The binder covers a patch of the quinol monooxygenase YgiN where helices lie beside a few strands and a loop, a surface that mixes aromatic and aliphatic side chains with polar and charged ones. The binder is a nanobody. Every structure and binding outcome described here is a computational prediction, and none is a measurement.

The target sequence is: MKITRHRYTVKPAFVEQNRQNLAEFIAALAATSTPGLSYRVFLEEDGQTFLHLVTSEDDPSAVITGLPSFKKFQSELLASAPVLRPDQVSMSLIATSGESFR

The starting nanobody is: QVQLQESGGGLVQPGGSLRLSCAASGFTISDYGMSWVRQAPGEGREWVSYIDAGDGDTYYADSVKGRFTIARDNVKNTLYLLMDSLKSDDTAVYYCARSSFKGNTIFGWQRLDVWGQGTQVTVSS

Co-folded model of the target and the binder:
């Protein structure tokens, strides 16, 4: 199981557009019914920092990068010149108190 | 040895055109996402354009969209930036840079590990 976190901060004026683009992207990803893939997006308390938590059995890049809605999301995020560019961290699950995080 | 070398900068008048080249050596250019980044005098670096690995989907900053075109020649192992309708605001040192991540990955543009030395573009009347 691979766990990856992407974190970035957008300009205030782009927050609403980014939320809309993400809603379209995540809906399209869900429709692929890709086994073993969980993609969750969080907005931090500052209202501008997004965190993507991706858990997968296999590398999901080909599935994700092939979606037109992902290409739109990425294109507009890039064009918006985010305050902090995406930063990727690979992680390992070392402990849990209950049912696995879905 | 992995290297990037920009060329093609110069002095042009507003409304003019210019083509920048970035010759890659030591790696296959289509295996990586590639970026153009510019830095105007007294300013931080500004991302300009990105072309992803493999399929070559292209991305542009709003400030250059419709005027600049990023392209890749896999036979010559060379990246290009075609700049049209140049404005004084486009005056900067232009760098090509390689993604830290091989292949087509989500957010492949997030980190750049190989940079060229830069080429100066000056738009002045």
């Amino acid at each position: 199981m691979k766990i990856t976190r992407h974190r970035y901060t957008v300009k205030p004026a782009f927050v609403e557009q980014n939320r809309q683009n993400l809603a379209e992207f995540i809906a399209a990803l869900a429709a692929t019914s890709t086994p073993g893939l969980s993609y969750r997006v969080f907005l931090e308390e500052d209202g501008q920092t997004f965190l993507h938590l991706v858990t997968s059995e296999d590398d999901p890049s080909a599935v994700i990068t092939g979606l037109p809605s992902f290409k739109k999301f990425q294109s507009e995020l890039l064009a918006s010149a985010p305050v902090l560019r995406p930063d990727q961290v690979s992680m390992s699950l070392i402990a849990t108190s209950g049912e696995s995080f879905r | 040895q992995v290297q990037l070398q920009e060329s093609g900068g110069g002095l042009v008048q507003p409304g003019g055109s210019l083509r920048l080249s970035c010759a890659a050596s030591g790696f296959t250019i289509s295996d990586y996402g590639m970026s153009w980044v510019r830095q105007a005098p007294g300013e931080g670096r500004e991302w300009v354009s990105y072309i992803d690995a493999g399929d070559g989907d292209t991305y542009y900053a709003d400030s250059v969209k419709g005027r600049f075109t990023i392209a890749r020649d896999n036979v010559k192992n060379t990246l290009y930036l075609l700049m049209d309708s140049l404005k004084s605001d486009d005056t900067a040192v232009y760098y090509c840079a390689r993604s830290s991540f091989k292949g087509n990955t989500i957010f492949g543009w997030q980190r750049l590990d190989v940079w060229g030395q830069g080429t100066q573009v000056t738009v002045s009347s």

Residues are numbered sequentially along each chain, with no antibody numbering scheme. At the start, the binder's CDR3 loop sets I106 and F107 against the target's H6 and neighbouring aromatic rings, while W109 lies between the target's Q74 and P86. From CDR2, D57 pairs with target K71, and Y59 rests along the same helix. Each step makes one or more swaps in the working design, meaning the best binder so far, and swaps are carried forward only when they improve on it.

How is F107Y expected to bind compared with the starting design?

Binding is likely much impaired. The phenylalanine sits among target H6, H52, F73, L77 and P86. Tyrosine hydrogen bonds to target Y39 and H52, but leaves L77 and P86 and loses the backbone hydrogen bond to Q74. Satisfying the added hydroxyl seems to pull the ring out of its seat.

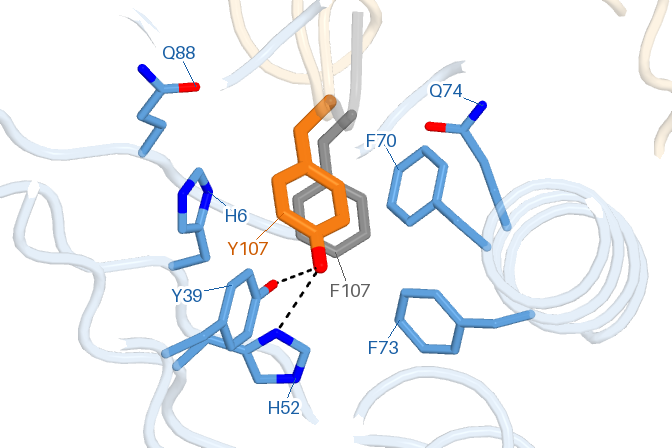
F107Y, with the old side chain in gray, the new one in orange, and target residues including H6, Y39, H52 and F73 in blue. Throughout, dashed lines are the polar contacts of just the one model drawn; some don't hold up in repeat predictions, and the text doesn't count them.

Does pairing Y50L with D57N cost any binding?

Yes, a large loss is predicted. The binder's Y50 only grazes target L78, while D57 forms a salt bridge with target K71 that neutral asparagine cannot make. The variant cannot be placed reliably on the target, so its contacts offer no way to divide the blame.

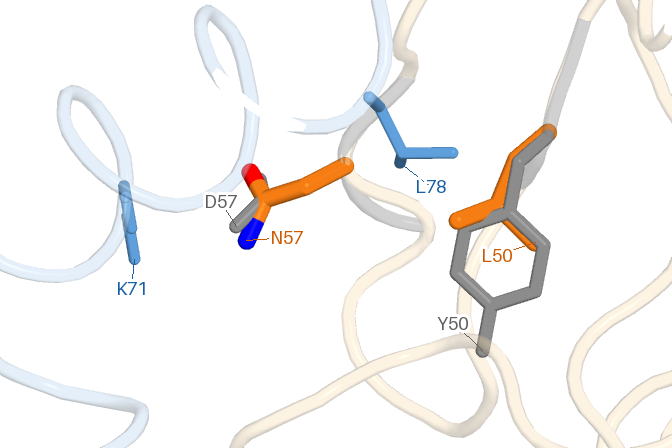
D57N and Y50L, laid onto the earlier design's pose, with target K71 and L78.

Is a variant with D57L, Y59E and F101Y worse at binding than the working design?

Yes, it is predicted to be far worse, and its position on the target is uncertain. Y59 hydrogen bonds to target Q74 and covers S75 and L78, a job that probably suits a charged glutamate poorly. Leucine also removes the charge facing target K71, while F101 has only a glancing contact with target Q88 to lose.

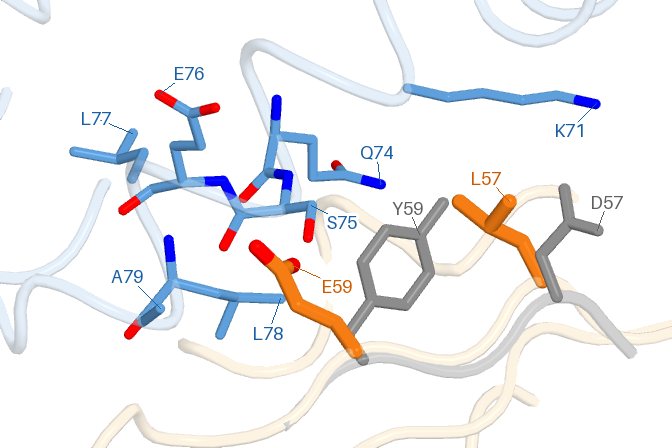
Y59E and D57L, overlaid on the earlier pose, with target K71, Q74, S75 and L78.

What is the expected effect of W109V?

Binding is likely far weaker. Tryptophan spans target Q74, L77, L78, R85 and P86 and hydrogen bonds to Q74. Of these, valine reaches only L78. It is hydrophobic too, but apparently cannot replace a broad ring system that bridges helix and loop.

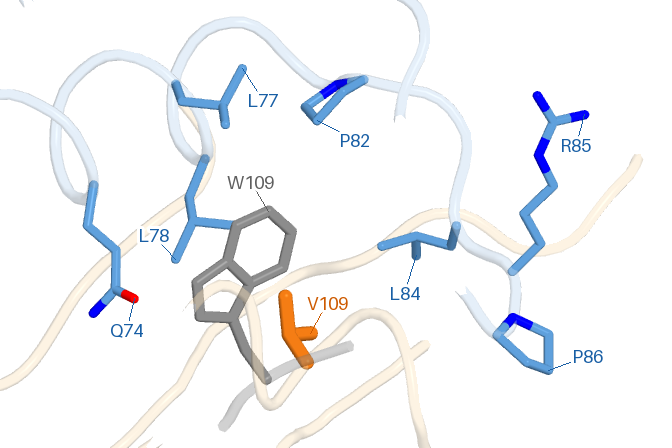
W109V with target Q74, L77, L78, R85 and P86.

Is there a binding cost to I106T?

Yes, predicted binding drops. Isoleucine touches target H6, I64 and F70. Threonine keeps I64 and F70 but loses H6, and the binder's W109 comes away from target R85. The smaller, more polar side chain probably fills this largely nonpolar spot less well.

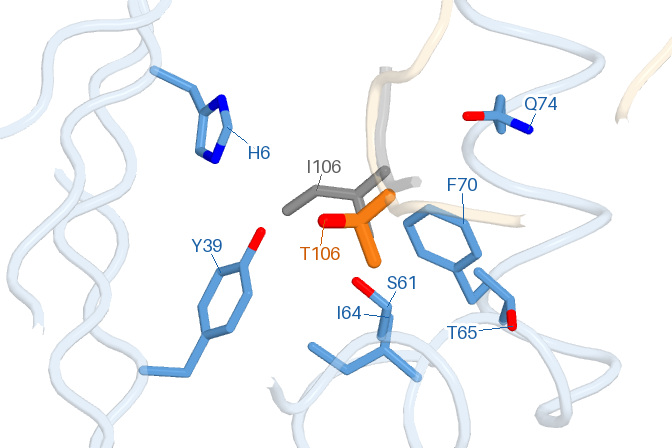
I106T with target H6, I64 and F70.

Do I106M and F107W together make a worse binder?

Yes, a far worse one in the prediction. Methionine trades target H6 for V54. Tryptophan keeps the phenylalanine's packing partners and adds target Y8, but loses the backbone hydrogen bond to Q74. Extra bulk may displace the loop, though neither swap is tested alone.

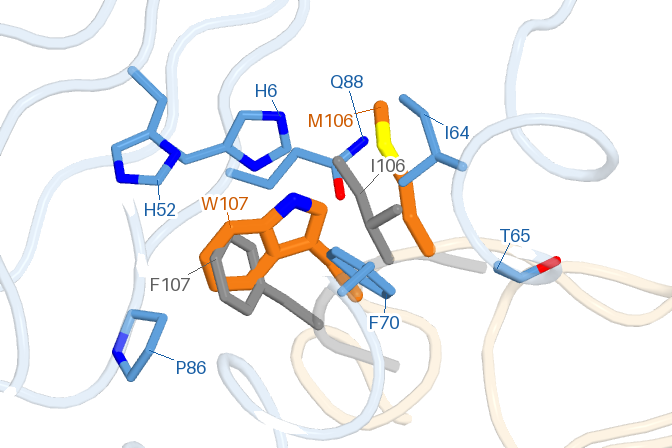
F107W and I106M with target H6, H52, I64, F70 and P86.

How does D57Y compare with the working design?

Binding is likely improved, and the swap is carried forward. Aspartate both touches target K71 and forms a salt bridge with it, whereas tyrosine simply lies against it. A ring can cover the hydrocarbon part of a lysine, and that may be worth more here than a charge pair that competes with water.

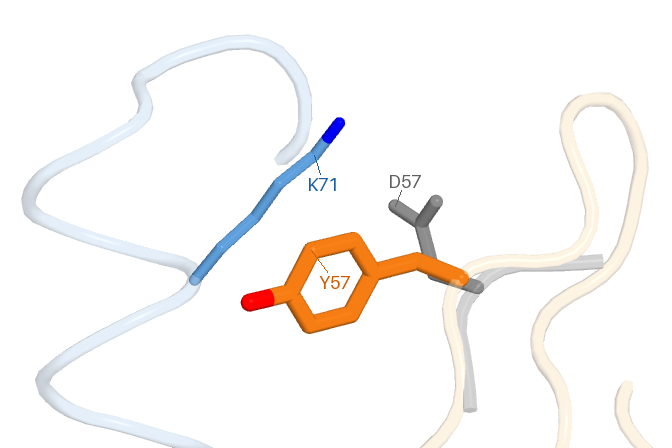
D57Y with target K71.

Do T105Y and R111L cost anything in binding?

Yes, binding is expected to fall. T105 skims target S61, T65 and Q74, and the larger tyrosine still only skims S61 and T65. Leucine rests against target Q88 as the arginine does. These small differences do not explain the loss.

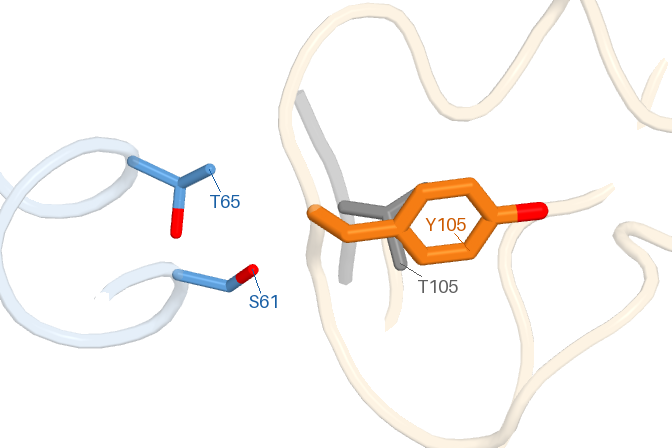
T105Y with target S61 and T65.

Is binding poorer with Y57Q and F107S?

Yes, it is predicted to be much poorer, and no dependable binding arrangement emerges. The swaps remove both the ring lying on target K71 and the ring seated among target H6, H52 and F73. Serine would probably leave that pocket mostly empty, but its share of the loss is unknown.

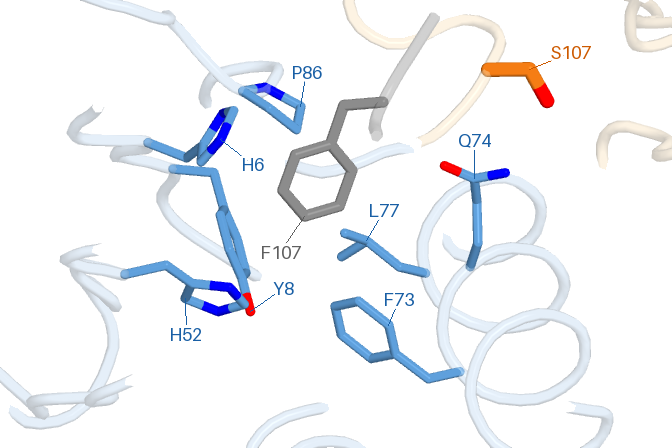
F107S, placed on the earlier design's pose, with target H6, H52, F73, L77 and P86.

What outcome is expected from F101G with Q110A?

Binding is likely stronger, so both swaps join the working design. Glycine gives up a faint contact with target Q88. Alanine drops the glutamine's hydrogen bonds to that residue but stays against target P86. Meanwhile the binder's F107 reaches target Y8 and its W109 reaches target P82. Trimming may let those rings settle better, although neither swap can take the credit alone.

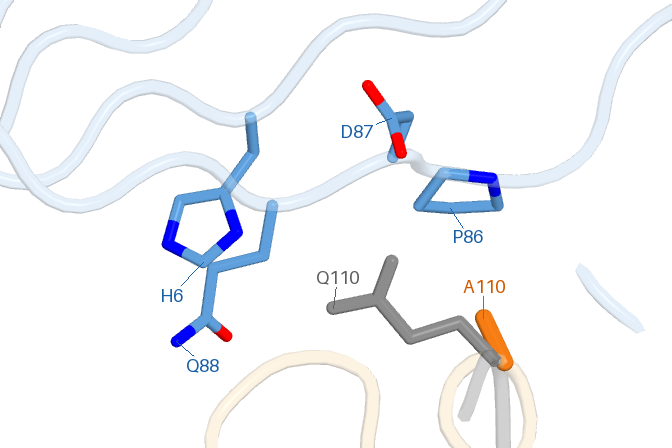
Q110A with target H6, P86, D87 and Q88.

Does the combination of Y57D, K102R and A110Q give up any binding?

Yes, the computed loss is large. Aspartate regains its salt bridge to target K71, but the binder's D55 loses the one it makes in the working design. Glutamine only brushes target P86, and the recently gained contacts with target Y8 and P82 vanish. Neither lysine nor arginine at binder position 102 engages the target steadily, which makes the reversions the likelier cause.

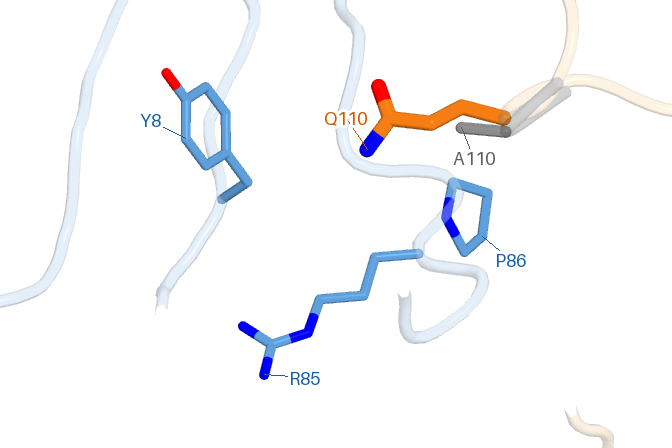
A110Q with target Y8, R85 and P86.

Is the variant carrying Y57E and G108R a weaker binder?

Yes, it is modelled as far weaker. Glutamate replaces the ring's contact on target K71 with a salt bridge, and arginine, like the glycine before it, hardly meets target Q74. Elsewhere the binder's Y59, N104 and F107 lose their packing against target Q74, T65 and Y8 respectively. Other contacts form, but apparently do not compensate.

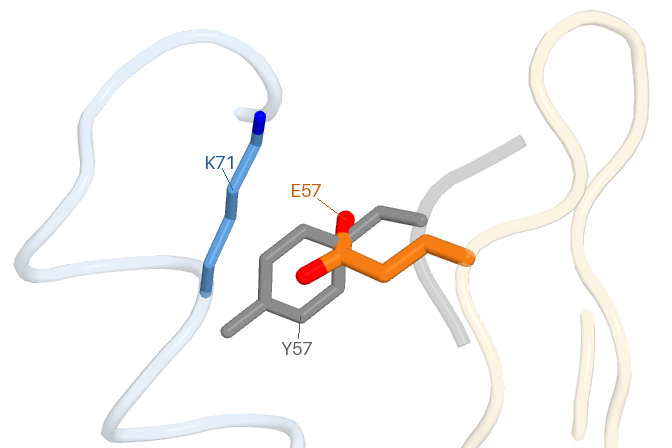
Y57E with target K71.

Where does W109Y leave the expected binding?

It is likely much impaired. Tyrosine keeps target Q74, L78 and P86 and makes a backbone hydrogen bond to R85. However, it loses the hydrogen bond to target Q74 and the packing against L77, P82 and R85. An aromatic ring alone seems insufficient, which points to tryptophan's size and its ring NH.

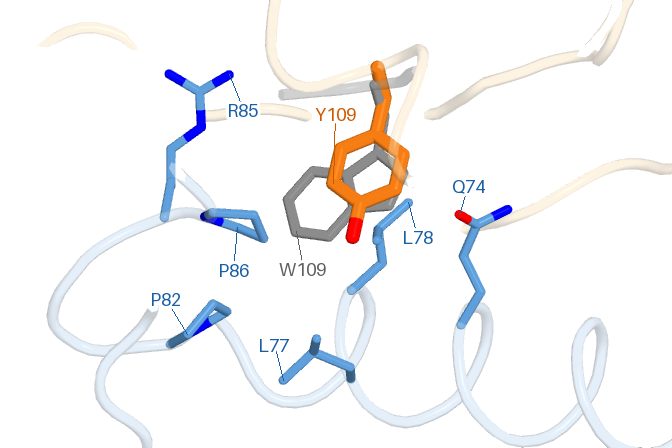
W109Y with target Q74, L77, L78, P82, R85 and P86.

Do Y57D, Y59S and N104T come at a price in binding?

Yes, predicted binding declines. Serine hydrogen bonds to target S75 and touches L78, but loses the tyrosine's hold on Q74. Aspartate again pairs with target K71 as the binder's D55 lets go, and threonine keeps the asparagine's contact with target T65. Removing the CDR2 rings is a plausible cause.

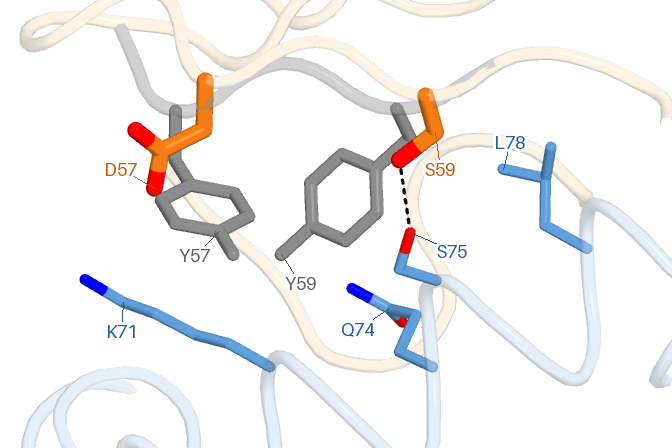
Y59S and Y57D with target K71, Q74, S75 and L78.

Is the design with D52E, G101E and G108A worse at binding?

No, it is predicted to be better, and it becomes the working design. The binder's D52 has no lasting target contact, while the longer glutamate reaches a salt bridge with target K71, in place of the one from binder D55. E101 and A108 only graze target Q88 and Q74 respectively. The binder's R111 gains a hydrogen bond to target Q88, though W109 leaves target P82. The new charge pair is an appealing explanation, but it is not isolated.

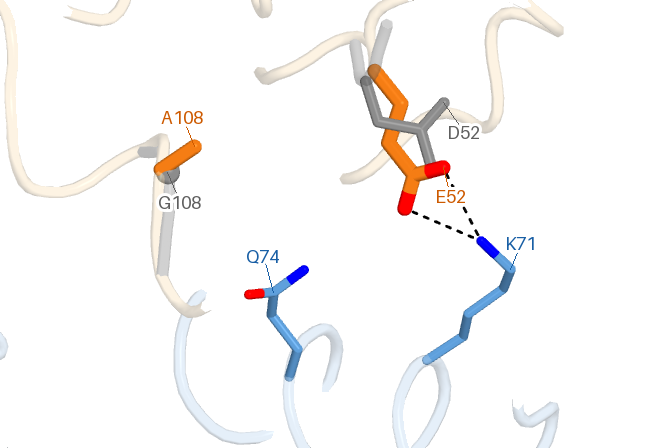
D52E and G108A with target K71 and Q74.

Is any binding lost with N104F, F107I and A110S?

Yes, a great deal in the prediction, and the binder shifts on the target. Of the phenylalanine's whole pocket, isoleucine retains only target P86. F104 meets target S61 instead of T65, S110 adds target D87, and the binder's W109 loses its grip on target Q74. A branched side chain at 107 probably cannot anchor the loop as the flat ring does, though the other swaps may contribute.

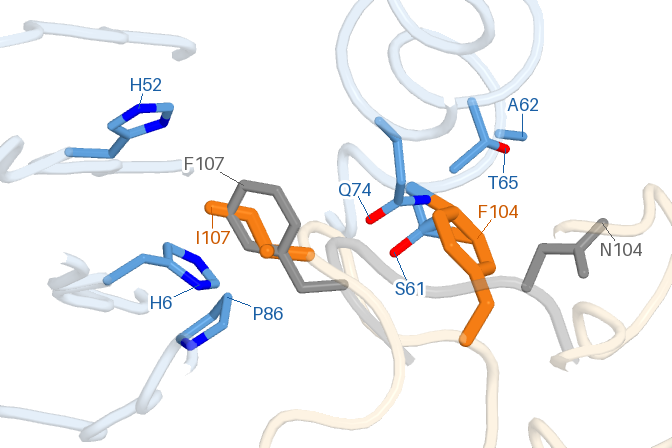
F107I and N104F with target H6, H52, S61, T65 and P86.

Do N104Q, A110W and R111A leave the binder worse off?

Yes, its expected binding is far worse. Glutamine keeps the contact with target T65, and tryptophan stays on target P86 while adding a backbone hydrogen bond to R85. Alanine loses the arginine's hold on target Q88, and the binder's F107 slips from target Y8. Crowding at 110, the missing arginine, or both could be responsible.

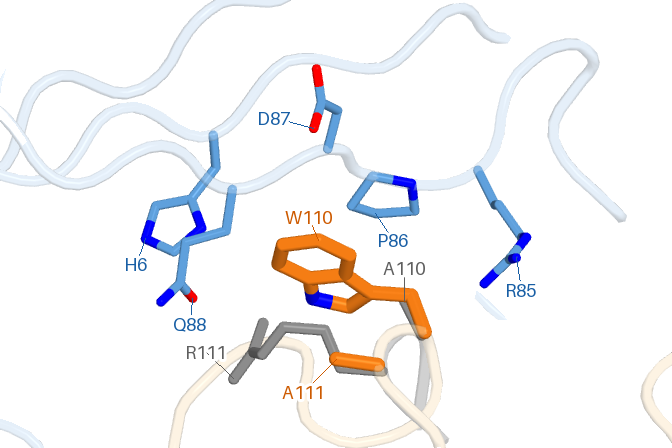
A110W and R111A with target R85, P86, D87 and Q88.

How are Y59W and T105L expected to fare together?

Binding is likely greatly reduced, and the variant's placement is too uncertain to give contacts. Y59 fits along target Q74, S75 and L78, whereas T105 is only lightly in touch with target S61 and T65. The bulkier tryptophan may spoil the fit along the helix, but that remains a guess.

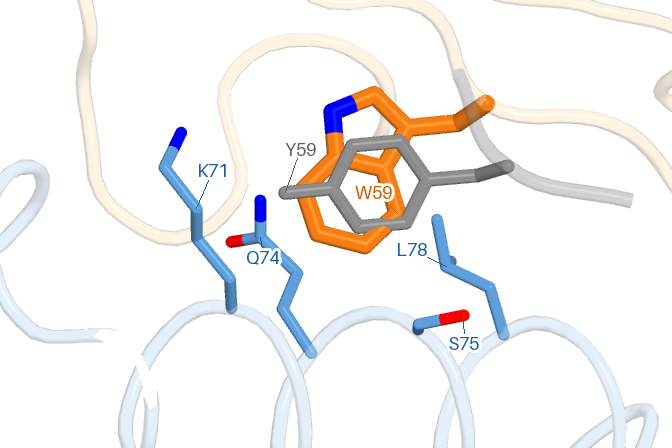
Y59W, superimposed on the earlier pose, with target K71, Q74, S75 and L78.

Does E101L with W109Y cost binding?

Yes, a heavy loss is predicted. Leucine gives up a marginal contact with target Q88. Tyrosine touches only target Q74 and L78, without the tryptophan's hydrogen bonds or its reach to R85 and P86. Since W109Y also does badly alone, it is probably the main cause.

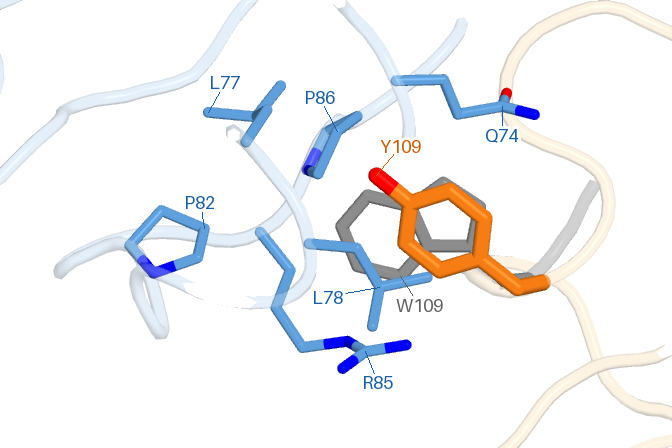
W109Y with target Q74, L77, L78, R85 and P86.

The best design overall is the one reached with D52E, G101E and G108A. It differs from the start by D52E, D57Y, F101E, G108A and Q110A, is predicted to bind far better, and has a confidently modelled interface.

Its sequence is: QVQLQESGGGLVQPGGSLRLSCAASGFTISDYGMSWVRQAPGEGREWVSYIEAGDGYTYYADSVKGRFTIARDNVKNTLYLLMDSLKSDDTAVYYCARSSEKGNTIFAWARLDVWGQGTQVTVSS

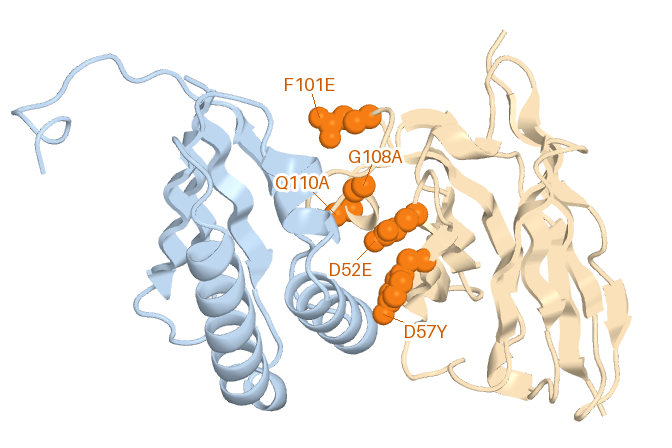
The whole final complex, with the target in pale blue, the binder in pale orange, and side chains that differ from the start as orange spheres.

What does this target want from a binder?

The predictions favor a closely fitted hydrophobic core in CDR3. Phenylalanine at binder position 107 fills the pocket lined by target H6, Y8, H52, F73, L77 and P86. Tryptophan at 109 bridges the target's helix and loop and hydrogen bonds to its Q74, and isoleucine at 106 covers target H6, I64 and F70. In CDR2, they favor tyrosine at 59 along target Q74, S75 and L78, and tyrosine at 57 against target K71.

The evidence at the rim comes from combined swaps and is less certain. There the predictions favor glutamate at binder position 52 to pair with target K71, a small alanine at 110 beside target P86, and arginine at 111 to reach target Q88.

They argue against adding a hydroxyl at binder position 107 or changing its shape, shrinking 109, making 106 polar, or replacing the CDR2 tyrosines at 57 and 59 with acidic or small polar residues. A new hydrogen bond or salt bridge does not appear to make up for unseating one of these rings.